# Substitutions in a nanobody against a RelE/ParE family toxin

The target is a bacterial RelE/ParE family toxin from a type II toxin-antitoxin system.

Target sequence: MDILNSVEKKLDILNSVEKLDDLKSPPGNRLEALKGNLKGFHSIRINNQWRIIFQWQNGNVSKVQIIDYHD

Starting nanobody, numbered sequentially along the chain: QVQLVEYGGGSVQAGGYLRLSCVASGSSIGGEVVGWYRQAPGKERELVASIIGITSTKYADSVKGRFTISRDNAKNTVYLQMNSLKPEDTAVYYCAAVSLDRLSGPYWGQGTQVTVSS

Predicted complex (target, then binder):
């Protein structure tokens, strides 16, 4: 699956959930609250190299970015 | 509304070069995932090159070493430099982008024809 398809599928998940904890499913998302310089962000996994990071406030996703986060 | 327009297609002899441009409007593509695809008659569309950020690129094996994807965020444009062109590179080339700001996509351009004569 190419990277555009993989990213699109994760964005669909982000766009569809009502609660942050809904992102724990599927478990492959590996939902994680980030620390340090990225405190306030959460991440979900795209593949072994890439994660989507975002802020979650009052049911809204914002500041969406893709970062290199090799497993 | 995100819109993508491809420029730079045309006809060249084998061994020649072309540079394609994908110009975006309605959203910045600086943070987006962008890919160039191609489709020859009777074949499925295939990913040729992709870019995330400025330096994270990936290429189909058939074009490695010959094609380079790059972006100029000031111009909201992604390029495909196509060198050492071969007749089998003949196809309609499309750019596509997934918007992180809109959580949506992919958005597609209309395509530009590339024809490489032997």

Every structure and outcome here is a computed prediction, with no experiment to confirm it.

## Met34 and Val52

Looking at methionine in place of Val34 and valine in place of Ile52, the predicted effect on binding is neutral. Either side chain at position 34 only grazes target Leu4. In CDR2, the shorter Val52 keeps target Trp50 but lets go of Ile3 and Ile66, while the binder's Tyr37 picks up target Leu4. The starting design remains the incumbent.

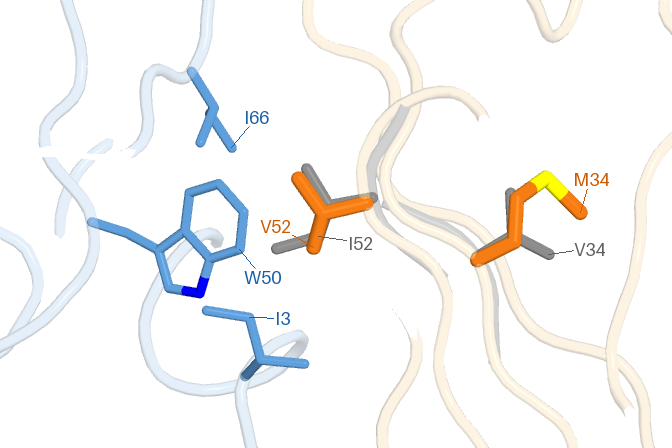
Valine in place of Ile52 and methionine in place of Val34, with old side chains gray, new ones orange, and target Ile3, Trp50 and Ile66 blue. Throughout, dashed lines are the polar contacts of just the one model drawn; the text goes by what most predictions agree on, which may be fewer bonds.

## Arg101 and Ile106

The bottom line on arginine in place of Asp101 and isoleucine in place of Pro106 is improved predicted binding. Both sit in CDR3, where position 101 makes no lasting contact before or after. Pro106 rests only on target Glu8, whereas isoleucine also reaches Leu4 and Asn5, and the binder's framework residues Tyr37 and Leu47 close in on that leucine too. Better burial of the target helix is the likely gain, although the charge reversal at 101 could contribute. Both substitutions are carried forward.

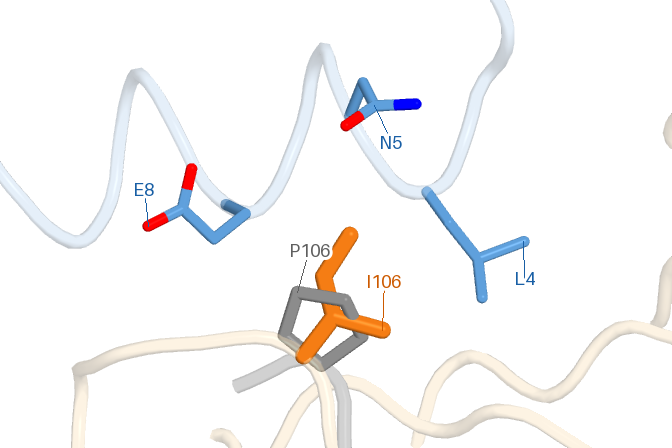
Isoleucine in place of Pro106, with target Leu4, Asn5 and Glu8.

## Asn56, Met96 and Phe100

With asparagine in place of Ser56, methionine in place of Ala96 and phenylalanine in place of Leu100, predicted binding is much weaker. In the incumbent, Ser56 lies against target Trp50, Ala96 brushes target Leu4, and Leu100 nestles among target Leu11, Val64, Gln65 and Ile66. The variant cannot be placed reliably, so crowding by the two larger hydrophobic side chains is only a guess.

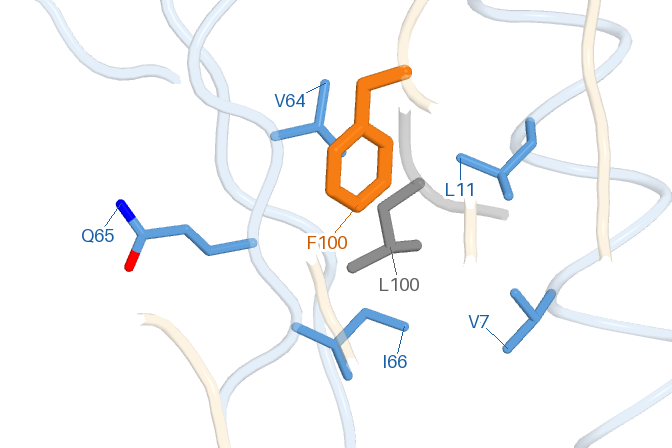
Phenylalanine in place of Leu100, with target Val7, Leu11, Val64, Gln65 and Ile66.

## Leu53, Ile98 and Leu102

Next come leucine in place of Gly53, isoleucine in place of Val98 and leucine in place of Arg102; relative to the incumbent, modelled binding improves. Leu53 gives CDR2 a hydrophobic side chain against target Trp50, where glycine offered none. Ile98 covers target Leu4, Val7 and Glu8 as valine did, and position 102 stays unengaged. The binder's Ile106 gains a backbone hydrogen bond to target Glu8, while its Ile52 loses target Ile66. The added packing and hydrogen bond plausibly outweigh that loss, and all three substitutions enter the incumbent.

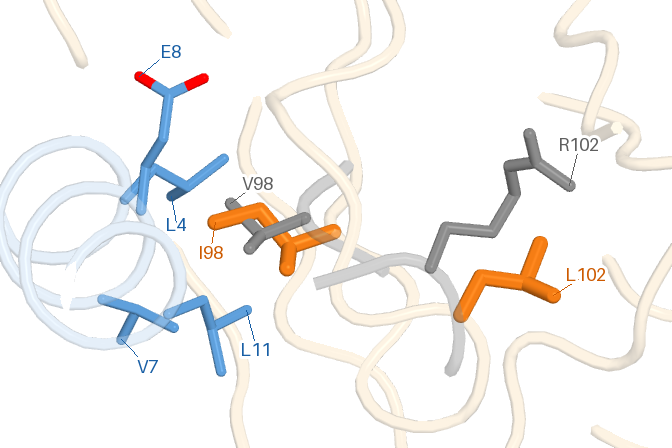
Isoleucine in place of Val98 and leucine in place of Arg102, with target Leu4, Val7, Glu8 and Leu11.

## Tyr35, Lys56 and Thr106

Looking at tyrosine in place of Gly35, lysine in place of Ser56 and threonine in place of Ile106, the computed verdict is strongly unfavorable. No trustworthy complex emerges. Gly35 sits just within reach of target Leu4, so a ring may not fit there. Threonine would also offer that leucine less nonpolar surface than Ile106 does, and lysine brings a charge beside target Trp50.

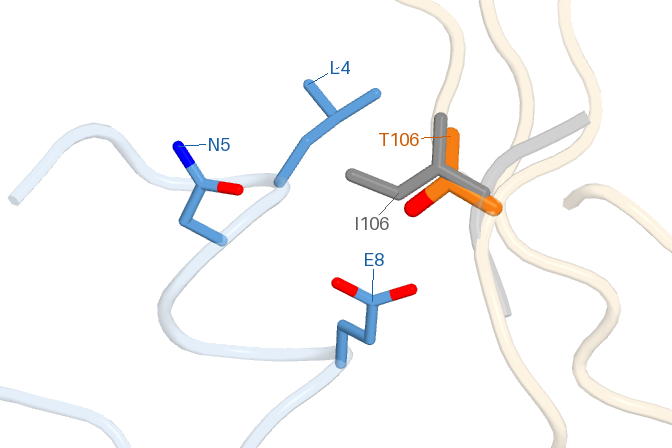
Threonine in place of Ile106, laid onto the incumbent's pose, with target Leu4, Asn5 and Glu8.

## Phe34, Val52 and Gly54

The upshot of phenylalanine in place of Val34, valine in place of Ile52 and glycine in place of Ile54 is essentially unaffected predicted binding. Even phenylalanine at 34 only skims target Leu4, and position 54 has no steady partner either way. Val52 keeps target Trp50 and trades Ile3 for Ile66. The binder's Leu53 also reaches target Ile66, while its Val33 slips off target Val7. Packing seems merely redistributed, and the incumbent stands.

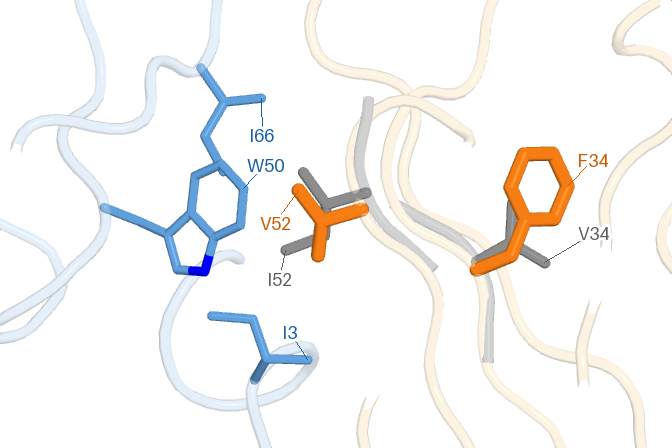
Valine in place of Ile52 and phenylalanine in place of Val34, with target Ile3, Trp50 and Ile66.

## Val52 and Gln58

With valine in place of Ile52 and glutamine in place of Lys58, binding is predicted to be weaker. Val52 gives up target Ile3, which the binder's Val33 takes over. Gln58 makes a glancing contact with target Gln49 where lysine had no stable one, and the binder's Ile106 loses target Asn5. Since Val52 has appeared in neutral variants, suspicion falls on Gln58 or the pairing, but these small shifts do not clearly explain the decline.

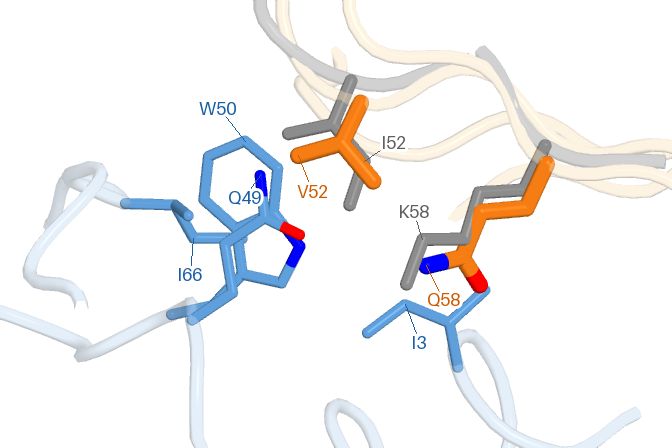
Valine in place of Ile52 and glutamine in place of Lys58, with target Ile3, Gln49, Trp50 and Ile66.

## Lys56 and Glu100

Here we have lysine in place of Ser56 and glutamate in place of Leu100; against the incumbent, predicted binding deteriorates sharply. The nanobody finds no convincing orientation. Leu100 lies on target Leu11, Gln65 and Ile66, a largely nonpolar patch where a carboxylate would probably shed its water for little return. Lysine beside target Trp50 may share the blame, having already featured in a much poorer variant.

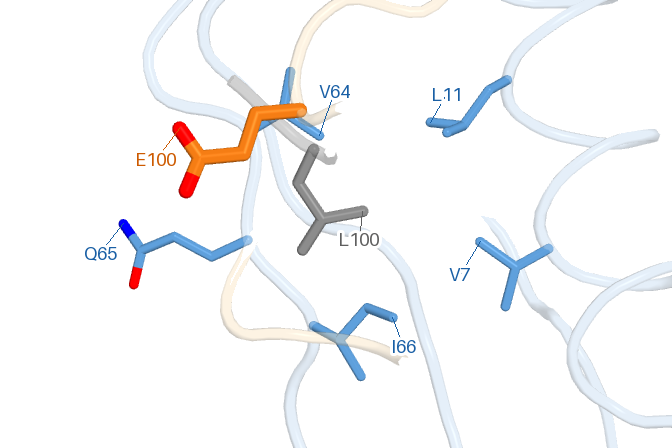
Glutamate in place of Leu100, laid onto the incumbent's pose, with target Val7, Leu11, Val64, Gln65 and Ile66.

## Ile35 and Arg98

Looking at isoleucine in place of Gly35 and arginine in place of Ile98, the modelled verdict is very unfavorable. The new geometry is too uncertain to read. In the incumbent, Ile98 covers Leu4, Val7 and Glu8 on the target helix, with Gly35 at the edge of the same leucine. Arginine might in principle pair with target Glu8, but it would put charge over hydrophobic residues, and Ile35 adds bulk where room may be scarce.

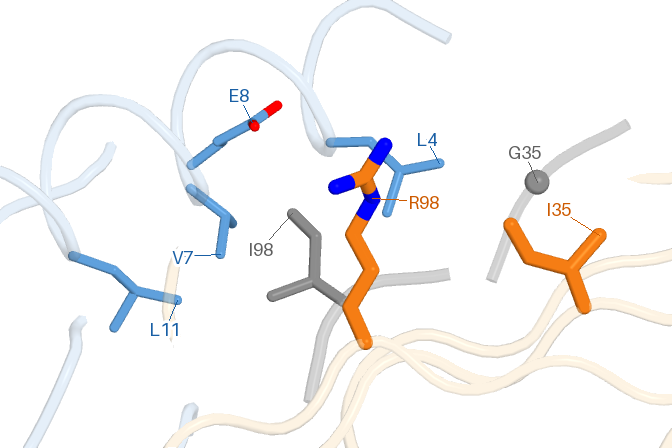
Arginine in place of Ile98 and isoleucine in place of Gly35, with target Leu4, Val7, Glu8 and Leu11.

## Thr33, Lys50 and Ser105

The bottom line on threonine in place of Val33, lysine in place of Ser50 and serine in place of Gly105 is far poorer predicted binding. In the incumbent, Val33 of CDR1 presses on target Leu4 and Val7, Ser50 lightly meets target Ile3 and Leu4, and Gly105 grazes target Glu8. A hydroxyl and a long charged chain probably suit this greasy helix face badly, though the variant yields no dependable structure to check.

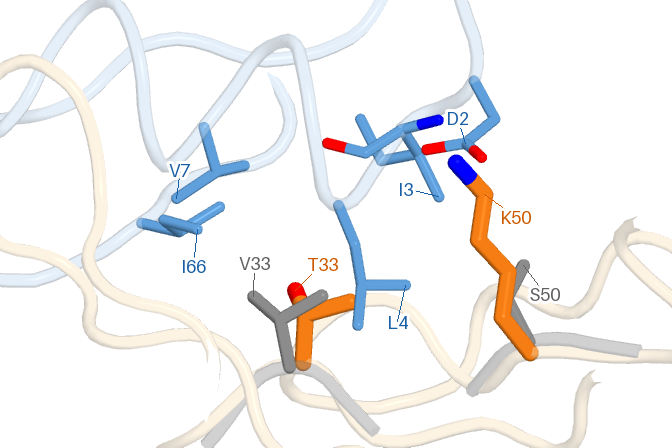
Threonine in place of Val33 and lysine in place of Ser50, laid onto the incumbent's pose, with target Asp2, Ile3, Leu4, Val7 and Ile66.

## Asp50 and Ile100

With aspartate in place of Ser50 and isoleucine in place of Leu100, expected binding is about the same. Asp50 sits more firmly on target Ile3 than serine does, so a short charged residue appears tolerable here. Ile100 keeps target Gln65 and Ile66 and exchanges Leu11 for Val64. The binder's Leu53 gains target Ile66 as its Ile106 loses target Asn5. Neither substitution is kept.

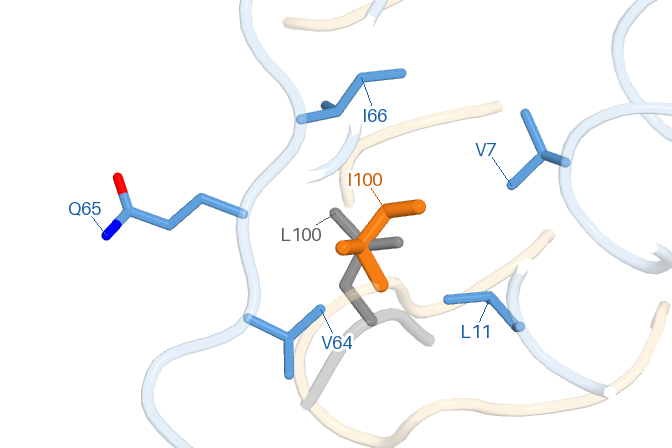
Isoleucine in place of Leu100, with target Val7, Leu11, Val64, Gln65 and Ile66.

## Asn52, Asn56 and Trp103

Now take asparagine in place of both Ile52 and Ser56, and tryptophan in place of Leu103; relative to the incumbent, computed binding falls steeply. No well-defined complex is predicted. The asparagines put polar amides by target Trp50 and remove the aliphatic side chain bridging it to target Ile3. Tryptophan may also be too broad for the spot Leu103 occupies against target Asn15 and Val64. These possibilities cannot be separated.

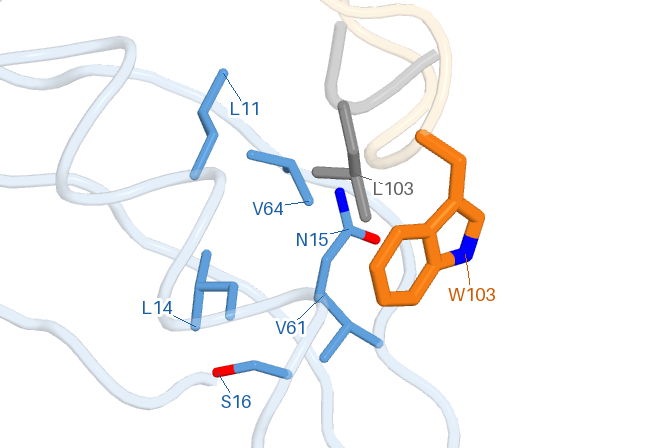
Tryptophan in place of Leu103, laid onto the incumbent's pose, with target Leu11, Leu14, Asn15, Ser16, Val61 and Val64.

## Thr35, Ala50 and Ile100

Looking at threonine in place of Gly35, alanine in place of Ser50 and isoleucine in place of Leu100, the predicted verdict is heavily unfavorable. Thr35 still only brushes target Leu4, Ala50 keeps just a light touch on target Ile3, and Ile100 actually adds target Val7 and Val64. However, the binder's Ile106 loses target Asn5 and its backbone hydrogen bond to target Glu8.

The contacts hardly account for so large a drop. Ile100 is tolerated alongside Asp50, whereas every variant replacing Gly35 fares badly, which suggests that position 35 has little room for a side chain.

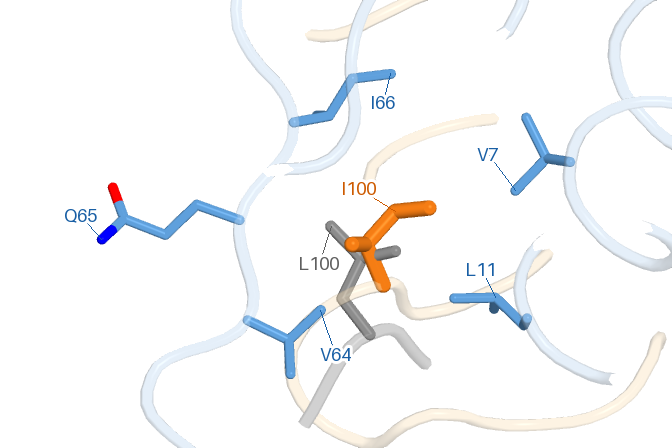
Isoleucine in place of Leu100, with target Val7, Leu11, Val64, Gln65 and Ile66.

## Pro100, Ala105 and Phe106

The net result of proline in place of Leu100, alanine in place of Gly105 and phenylalanine in place of Ile106 is much poorer modelled binding. Pro100 holds target Leu11 and Ile66 but loses Gln65, and Ala105, like glycine, scarcely meets target Glu8. Phe106 retains isoleucine's packing partners but lacks the backbone hydrogen bond to target Glu8. Adding proline and removing glycine both restrict the backbone, so CDR3 may settle less comfortably on the helix.

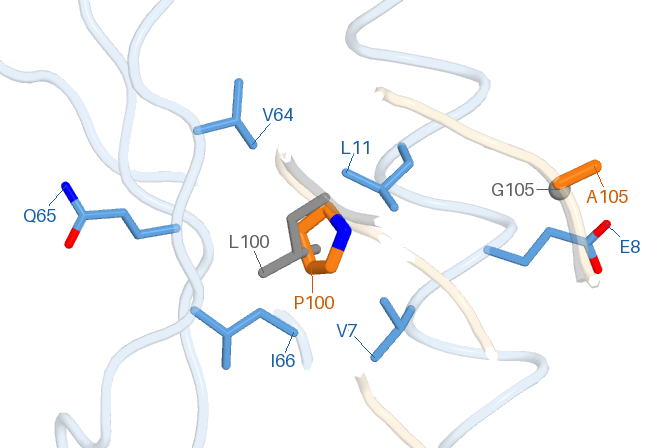
Proline in place of Leu100 and alanine in place of Gly105, with target Val7, Glu8, Leu11, Val64, Gln65 and Ile66.

## Val52, Tyr53 and Met103

With valine in place of Ile52, tyrosine in place of Leu53 and methionine in place of Leu103, predicted binding is stronger. Position 53 leaves target Trp50 to lie on Ile66 and hydrogen-bond to its backbone, something a leucine side chain cannot do. Val52 stays on target Trp50 and swaps Ile3 for Ile66. Met103 keeps target Asn15 and Val64, extends to Leu14 and Val61, and adds a backbone hydrogen bond to Asn15, perhaps because a slender, flexible chain fits between helix and strand. The binder's Val33 loses target Val7.

Val52 has accompanied no earlier gain, so Tyr53 and Met103 are the likelier contributors, though neither is tested alone. All three pass into the incumbent.

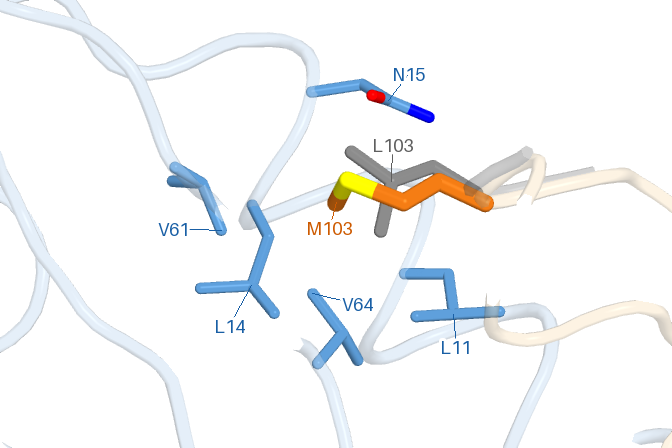
Methionine in place of Leu103, with target Leu11, Leu14, Asn15, Val61 and Val64.

## Tyr29, Ile33 and Ile56

Consider tyrosine in place of Ile29 and isoleucine in place of both Val33 and Ser56; against the incumbent, predicted binding persists roughly unchanged. Position 29 stays clear of the interface, while Ile33 reaches beyond target Leu4 to Val7 and Ile66. Ile56 comes away from target Trp50, which the binder's Thr55 and Thr57 cover instead, and its Tyr37 loses target Leu4. Gains and losses apparently cancel, and the incumbent is retained.

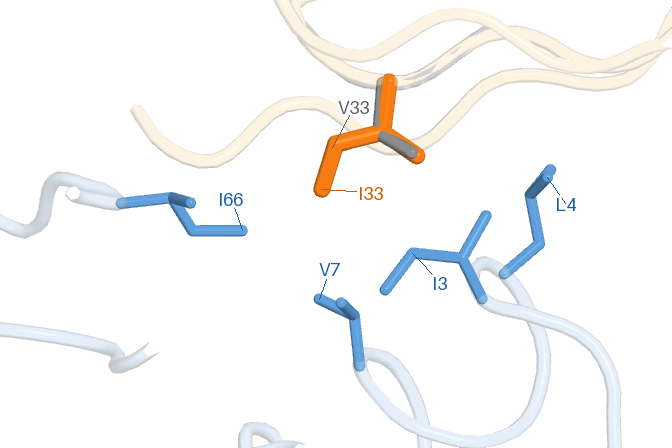
Isoleucine in place of Val33, with target Ile3, Leu4, Val7 and Ile66.

## The design with Val52, Tyr53, Ile98, Arg101, Leu102, Met103 and Ile106

The best design overall carries these seven substitutions. It is predicted to bind far better than the starting nanobody, and its interface is modelled with confidence.

Final sequence: QVQLVEYGGGSVQAGGYLRLSCVASGSSIGGEVVGWYRQAPGKERELVASIVYITSTKYADSVKGRFTISRDNAKNTVYLQMNSLKPEDTAVYYCAAISLRLMSGIYWGQGTQVTVSS

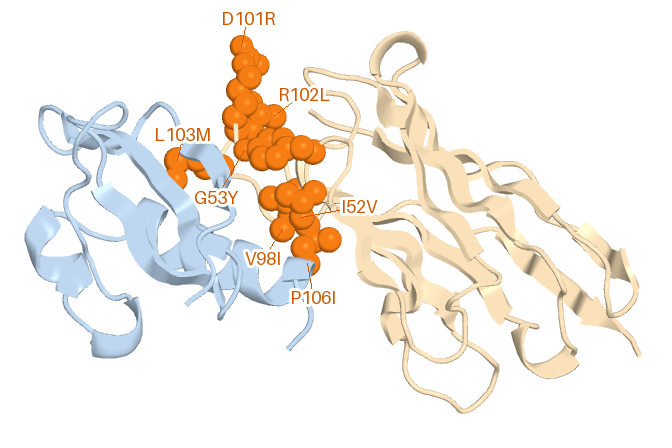
The whole final complex, with the target pale blue, the binder pale orange, and side chains that differ from the start as orange spheres.

The predictions favor a mostly hydrophobic surface spanning the target's helical stretch from Ile3 to Asn15 and the strands bearing Trp50, Val64 and Ile66, supported by hydrogen bonds involving backbone. CDR3 carries much of it. The preferred set is isoleucine at 98 and 106 over target Leu4 and Glu8, leucine or possibly isoleucine at 100 against target Gln65 and Ile66, and flexible methionine at 103 reaching target Leu14 and Val61. The binder's Arg101 and Leu102 come along without steady contacts, so their value is unknown.

In CDR2, the predictions favor an aliphatic residue at 52 on target Trp50 and tyrosine at 53 bonded to the backbone of target Ile66, with serine sufficient at 56. Valine or isoleucine at 33 covers target Leu4, and the binder's framework Tyr37 and Leu47 meet target Asp2, the tyrosine through a hydrogen bond.

The cautions are inferences from combined substitutions. The predictions argue against replacing the binder's Gly35, putting charge at 98 or 100, making 33 or 52 polar, or using lysine at 50 or lysine or asparagine at 56. They also disfavor large aromatic rings at 100, 103 or 106, proline at 100, and changes that cost CDR3 its backbone hydrogen bond to target Glu8.